The target is an IDEAL domain-containing protein from Bacillaceae.

Target sequence: MMINLYAQWCVNHEIDAVKLYKQAYPSQQDNELLVSIIDDTEKNSLQVNTDTLLQVLQLFGNDDLAFEVSQAALKQK

Starting binder: SEEERLRRLLEALILALAAASHSEEFKKLFEAAESGEESLRDILKLLKKLFRKYAENFEPDPPDDFFFDFDAVDRAIDKLEKALDKVEQ

Folding the sequences together gives this model.
């Protein structure tokens, strides 16, 4: 469920969601669900600011992905 | 302030549900919460009602519809409600 919000944020910012997800969870197999969600995600169909995404990820205990998101957001400057 | 922090968390949870469900109802609830015109207690009550409606009316195919972890959402709602109770009394 937070994966849908994560995918929306990545699509909105033109970030490779699969690559970034793999950086957070390198021991996991390829996530076919994430790929299908990205394919269904329309750019800017839902506005997602970075702080909101970070709060969701931390709320559900996904601190590794939150770290990667925060690093990716800094690089977009 | 703790109330402002709880509002941000509630907004974040609703937005996640809007993204996962593709529901205009969750999106409108997020907008109501973001406006600041509704009390946190009222927004939380609406969230619980809307989530229950979706949980009861939606029968997911497990391989195709892993967009809701209902137990995780229930735990998040419970945590927010308990934290709000502490702020109010």
């Amino acid at each position: 469920m937070m994966i849908n919000l994560y995918a929306q944020w990545c699509v909105n910012h033109e970030i490779d969601a699969v690559k970034l997800y793999k950086q957070a969870y390198p021991s996991q197999q390829d996530n076919e669900l994430l790929v299908s969600i990205i394919d269904d995600t329309e750019k800017n169909s839902l506005q997602v600011n970075t702080d909101t995404l970070l709060q969701v990820l931390q709320l559900f205990g996904n601190d590794d992905l939150a770290f990667e998101v925060s690093q990716a957001a800094l690089k977009q400057k | 302030s703790e109330e402002e922090r709880l509002r941000r968390l509630l907004e974040a949870l609703i937005l996640a549900l809007a993204a996962a469900s593709h529901s205009e109802e969750f999106k409108k609830l997020f907008e109501a919460a973001e406006s600041g015109e509704e009390s946190l207690r009222d927004i939380l009550k609406l969230l619980k009602k809307l989530f229950r409606k979706y949980a009861e009316n939606f029968e997911p195919d497990p391989p195709d519809d892993f967009f809701f972890d209902f137990d995780a959402v229930d735990r998040a709602i419970d945590k927010l409600e308990k934290a709000l109770d502490k702020v109010e009394q």

All structures and binding outcomes described here are computed, not measured.

The first candidate carries Asp65→Tyr, at a binder loop position with no steady hold on the target. It scores level with the starting design, which remains the template. The tyrosine only grazes target Asn4, probably burying too little surface to matter.

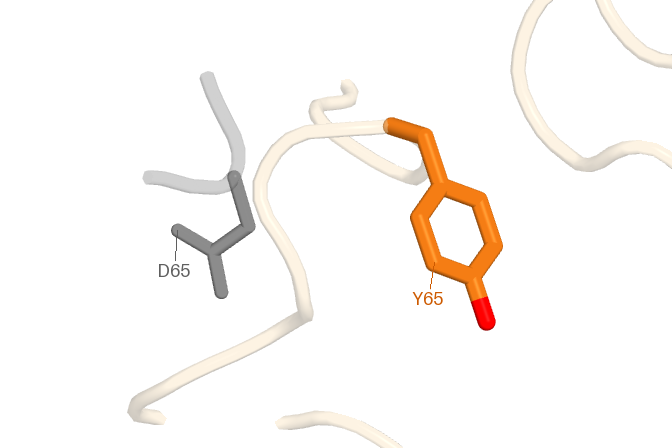
Asp65→Tyr, with the old binder overlaid on the new pose; old side chains are gray, new ones orange and target residues blue, though none is near enough to appear here. In every panel, a dashed line is a polar contact in that particular model; the description keeps to bonds found in a majority of the models.

The next candidate combines Asp65→Tyr with Leu6→Val, Leu17→Val and Ala18→Tyr in helix 1. None of the four original residues engages the target steadily. This design is predicted to bind more tightly and becomes the template. Val17 now rests against target Met1 and Tyr18 against target Leu46, while Tyr65 brushes target Leu33 and Val6 makes no lasting contact. The added nonpolar packing plausibly helps, but no single substitution can be credited.

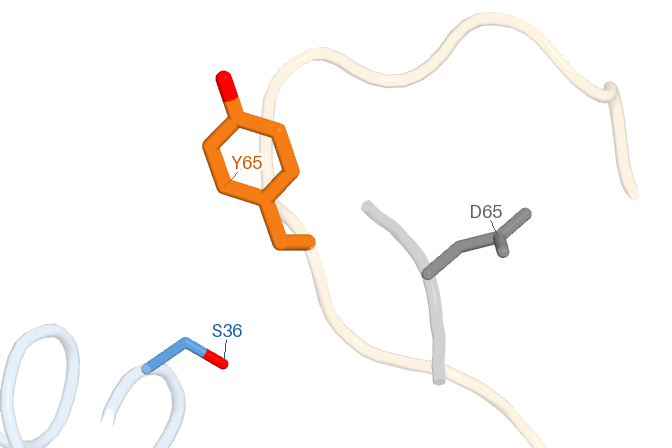
Asp65→Tyr near target Ser36, with the old binder overlaid on the new pose.

Ala16→Phe and Ala20→Asp enlarge two helix 1 residues, the first lying against target Val56 and the second against target Met1 and Asn4. The pair scores below the template. Phe16 reaches target Met2, Leu5, Val56 and Phe60, and Asp20 hydrogen-bonds to target Asn4, but binder Val73 loses target Met1. More contacts need not mean a better fit: the ring may crowd the interface, or the carboxylate may be costly to withdraw from water.

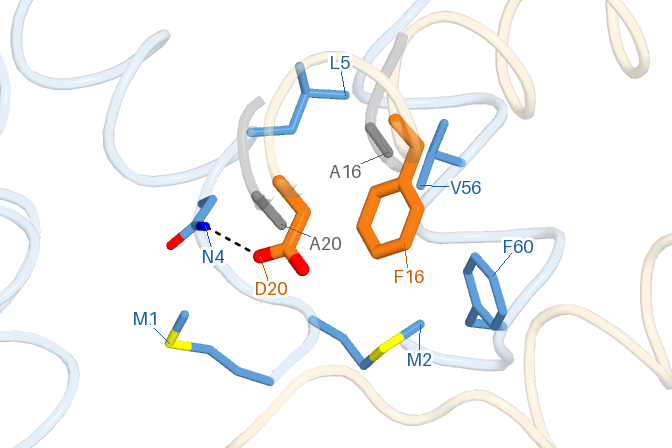
Ala16→Phe and Ala20→Asp among target Met1, Met2, Asn4, Leu5, Val56 and Phe60.

Leu9→Lys, Ile14→Leu and Ala16→Gly in helix 1 come with Glu59→Ser in a loop. In the template, Leu9 meets target Gln55 and Ala16 meets target Val56; the other two have no regular target partner. The candidate underperforms badly in silico, and no reliable bound arrangement emerges. Glycine is a reasonable suspect, since it removes a packing methyl group and tends to loosen helices, but its effect is not isolated.

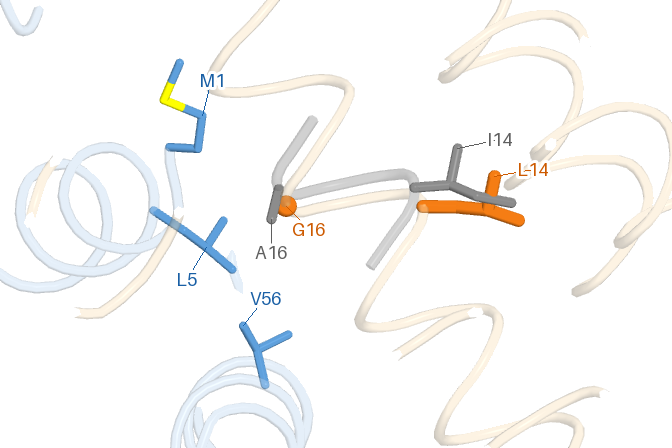
Ala16→Gly and Ile14→Leu with target Met1, Leu5 and Val56.

Another candidate makes Arg8→His and Leu13→Trp in helix 1, and Val73→Leu and Lys79→Val in helix 4. Arg8 skims target Gln55, Leu13 sits against target Leu59 and Phe60, Val73 touches target Met1, and Lys79 hydrogen-bonds to the backbone of target Leu59. Predicted binding is far weaker. The binder cannot be placed with confidence, so an oversized tryptophan and a lost hydrogen bond are only possible explanations.

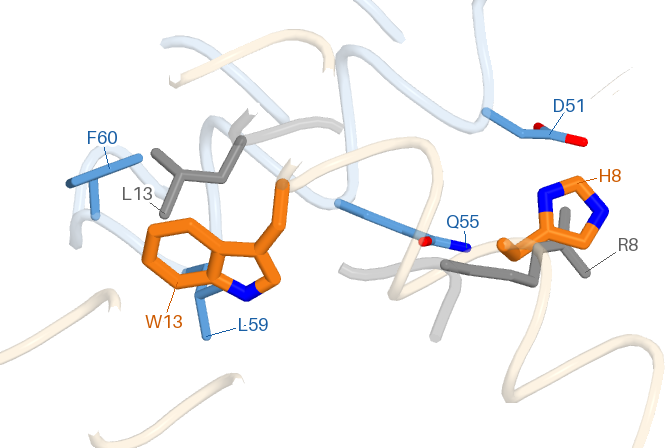
Leu13→Trp and Arg8→His with target Asp51, Gln55, Leu59 and Phe60.

Leu13→Phe and Ala72→Trp introduce aromatic rings where Leu13 contacts target Leu59 and Phe60 and where Ala72, in helix 4, just reaches that same Phe60. The result ranks below the template. Its pose is uncertain, though there may simply be too little room around target Phe60 for one or both rings.

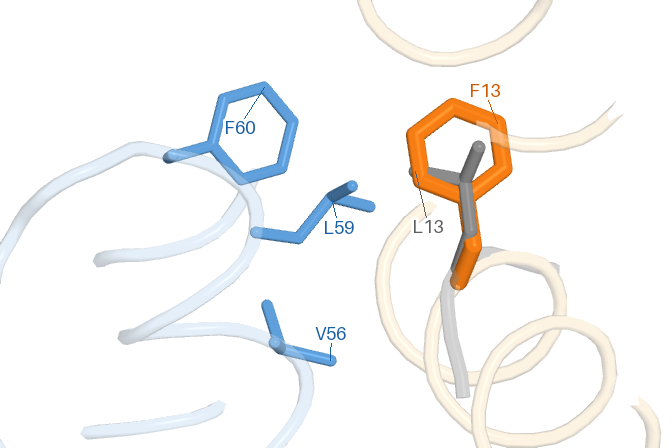
Leu13→Phe beside target Val56, Leu59 and Phe60.

In helix 1, Arg5→Ala replaces a residue with no steady target contact, and Leu9→Lys replaces one lying against target Gln55. This candidate outperforms the template in silico, and both substitutions are kept. Lys9 donates a hydrogen bond to Gln55, binder Ala12 settles onto target Thr52, and Ala5 stays out of the interface. An amine may suit the glutamine's amide better than leucine does, although Ala5 could also contribute. The earlier setback involving Lys9 therefore probably arose from its companion substitutions.

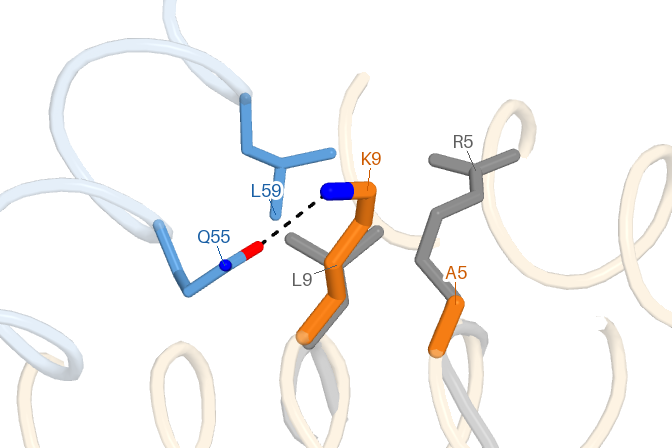
Leu9→Lys and Arg5→Ala with target Gln55 and Leu59.

Ala20→Pro alters a contact with target Asn4, while Lys79→Arg alters the hydrogen-bond donor to the backbone of target Leu59. Together they score far below the template. Arg79 preserves that bond and Pro20 touches target Met1 and Asn4, but binder Ala12 parts from target Thr52 and binder Ala19 from target Asn4. Proline lacks the backbone NH used in helical hydrogen bonding, so a distorted helix 1 is the likelier cause.

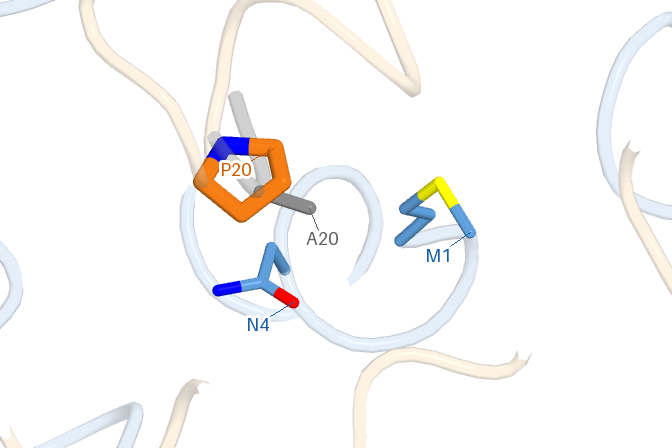
Ala20→Pro next to target Met1 and Asn4.

The single substitution Ala76→Val enlarges a helix 4 residue that faces target Leu59 and Phe60. The candidate is predicted to bind more tightly and takes over as the template. Val76 keeps both partners, and binder Val73 now meets Phe60 too. Binder Lys9 trades its hydrogen bond to target Gln55 for packing against target Leu59, which binder Leu13 relinquishes. Valine probably fills this hydrophobic patch more completely, and the Gln55 bond appears dispensable.

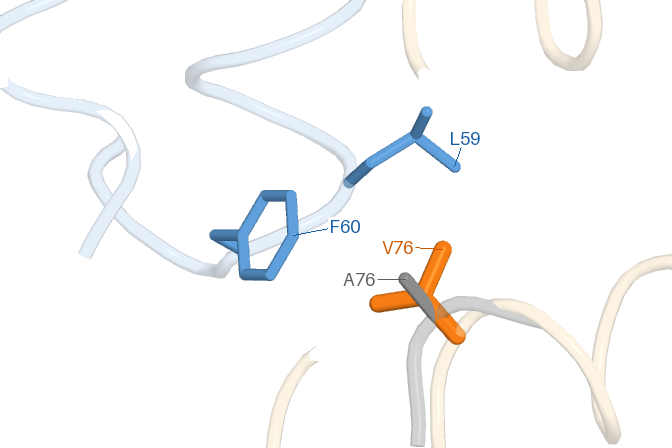
Ala76→Val against target Leu59 and Phe60.

Val73→His and Val76→Pro replace two helix 4 residues that share target Phe60, with Val76 also touching target Leu59. Modelled binding weakens. Pro76 retains both partners, but His73 has none. Elsewhere, binder Ala16 gains target Leu5, and binder Lys79 and Leu80 engage target Leu59, while binder Phe67 and Ala72 lose target Leu33 and Phe60, respectively. Poorer coverage of Phe60, or a helix disturbed by proline, may outweigh the gains.

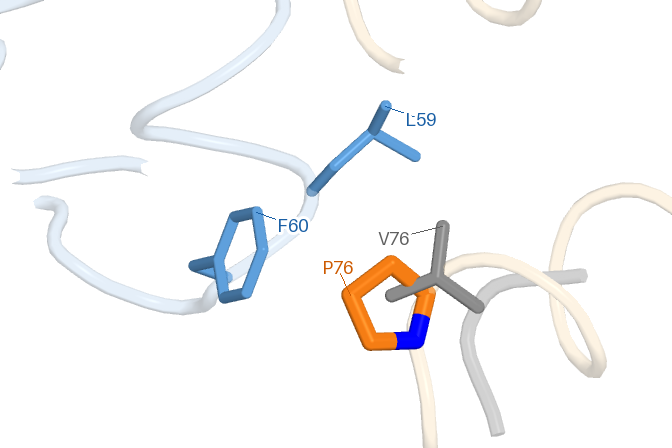
Val76→Pro with target Leu59 and Phe60.

Leu13→Ser puts a small polar group where the binder's leucine meets target Phe60. On its own, it drops the candidate far below the template in silico. Serine makes only glancing contact with target Val56 and Leu59, which suggests that nonpolar bulk against the Phe60 ring is a mainstay of the interface.

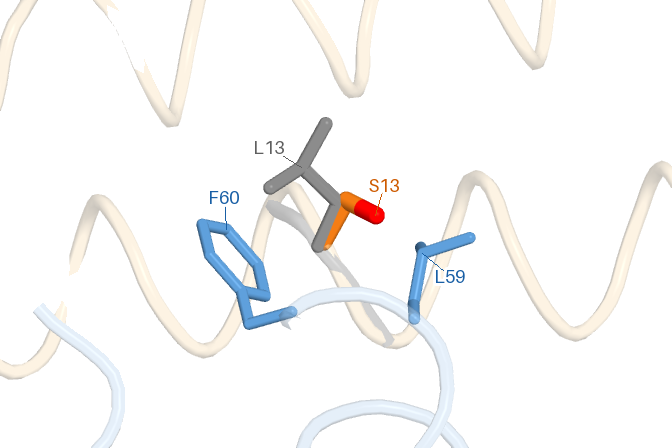
Leu13→Ser near target Leu59 and Phe60.

Val76→Arg exchanges the valine seated on target Leu59 and Phe60 for a long, charged side chain. The candidate is predicted to bind much more weakly, and no dependable pose is found. A patch that favors valine over alanine probably cannot accommodate arginine's length or compensate for burying its charge.

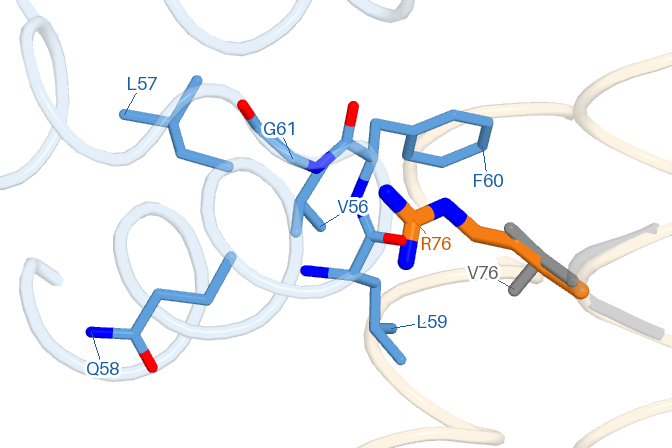
Val76→Arg overlaid on the earlier design's pose, with target residues Val56 through Gly61.

Helix 1 next receives Arg8→Leu, Leu13→Val, Ala16→Ile and Val17→Lys. Arg8 lightly touches target Asp51 and Gln55, Leu13 contacts target Phe60, and Ala16 contacts target Val56, while Val17 no longer has a steady target partner. The set underperforms by a wide computed margin, leaving no trustworthy pose to inspect. Valine may be too short at position 13 or isoleucine too bulky at 16, but the four effects cannot be separated.

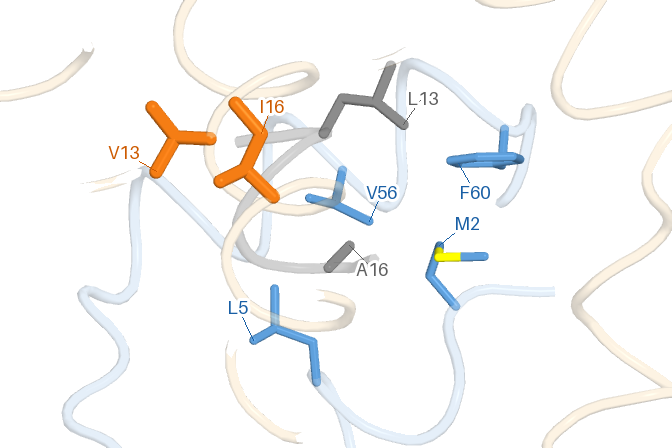
Ala16→Ile and Leu13→Val overlaid on the earlier design's pose, with target Met2, Leu5, Val56 and Phe60.

Lys27→Phe in helix 2 and Asp74→Arg in helix 4 change two residues that make no regular contact with the target. The candidate scores above the template and replaces it. Phe27 lies against target Leu46, while Arg74 remains unengaged. Fuller burial of that leucine is the likely benefit, though an indirect contribution from arginine is not excluded.

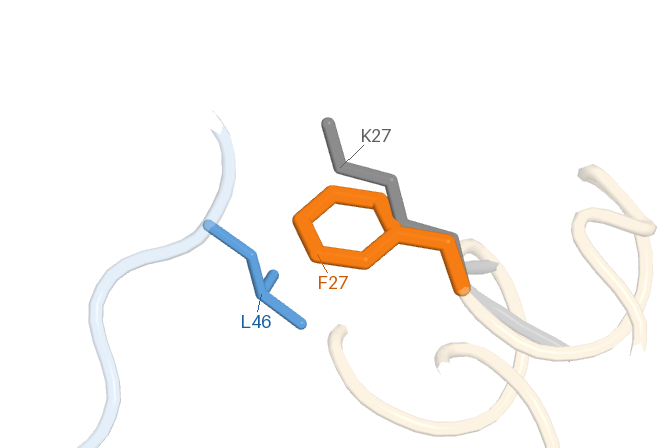
Lys27→Phe beside target Leu46.

Val73→Ser and Val87→Ala shrink two helix 4 side chains, the first touching target Phe60 and the second lying outside the interface. Weaker binding is predicted. Ser73 only brushes target Met1 and Phe60, and Ala87 gains no contact, so thinner packing on Phe60 is the more plausible cause.

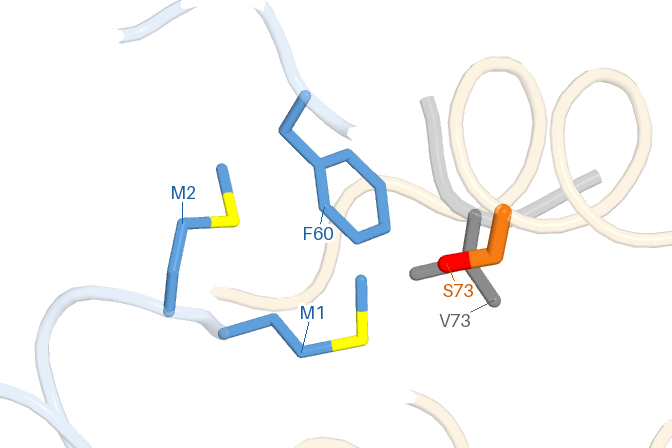
Val73→Ser with target Met1, Met2 and Phe60.

Leu46→Glu in the binder's helix 3 and Arg75→Glu in its helix 4 add negative charge at positions without steady target contacts. The candidate scores about the same as the template, which is retained. Neither glutamate engages the target, consistent with the lack of change.

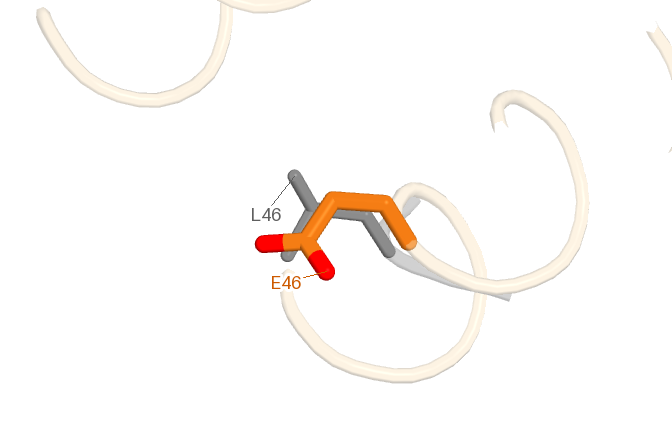
Binder Leu46→Glu, with no target residue close enough to be drawn.

The best design is thus the candidate that introduces Lys27→Phe and Asp74→Arg. It also inherits Arg5→Ala, Leu6→Val, Leu9→Lys, Leu17→Val, Ala18→Tyr, Asp65→Tyr and Ala76→Val. It scores far above the starting binder, and its interface is modelled with confidence.

Final binder: SEEEAVRRKLEALILAVYAASHSEEFFKLFEAAESGEESLRDILKLLKKLFRKYAENFEPDPPDYFFFDFDAVRRVIDKLEKALDKVEQ

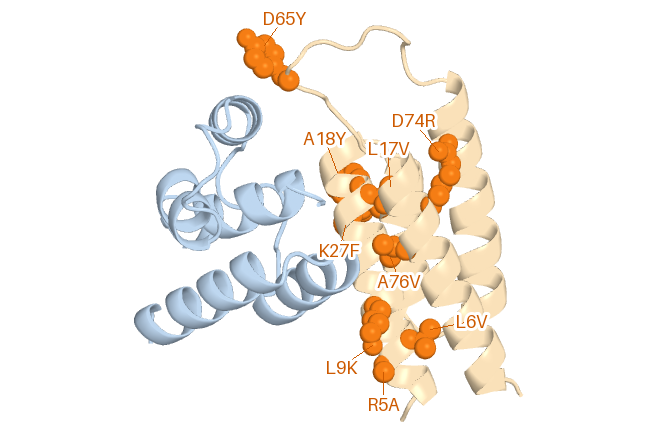
The whole final complex, with the target pale blue, the binder pale orange and side chains that differ from the start as orange spheres.

The predictions favor a closely fitted, largely nonpolar surface. Target Leu59 and Phe60 are best met by medium-sized aliphatic side chains. The clearest evidence, from single substitutions, supports binder Leu13 and Val76; Ala72 and Val73 complete the cluster, with Lys9 lying against Leu59. Along helix 1, the favored design keeps alanine at positions 12, 16, 19 and 20, close to target Thr52, Val56, Met2, Asn4 and Leu5. Target Leu46 appears to welcome aromatic partners, as binder Tyr18 and Phe27 join Leu15 there, although neither is tested alone. Binder Phe67 adds a loop contact with target Leu33.

The predictions disfavor a small polar residue at binder position 13 and a long charged one at 76. With less certainty, because the substitutions come in groups, they also argue against aromatic rings at 13 and 72, polar residues at 73, either enlarging or removing the side chain of Ala16, and proline in the contacting helices.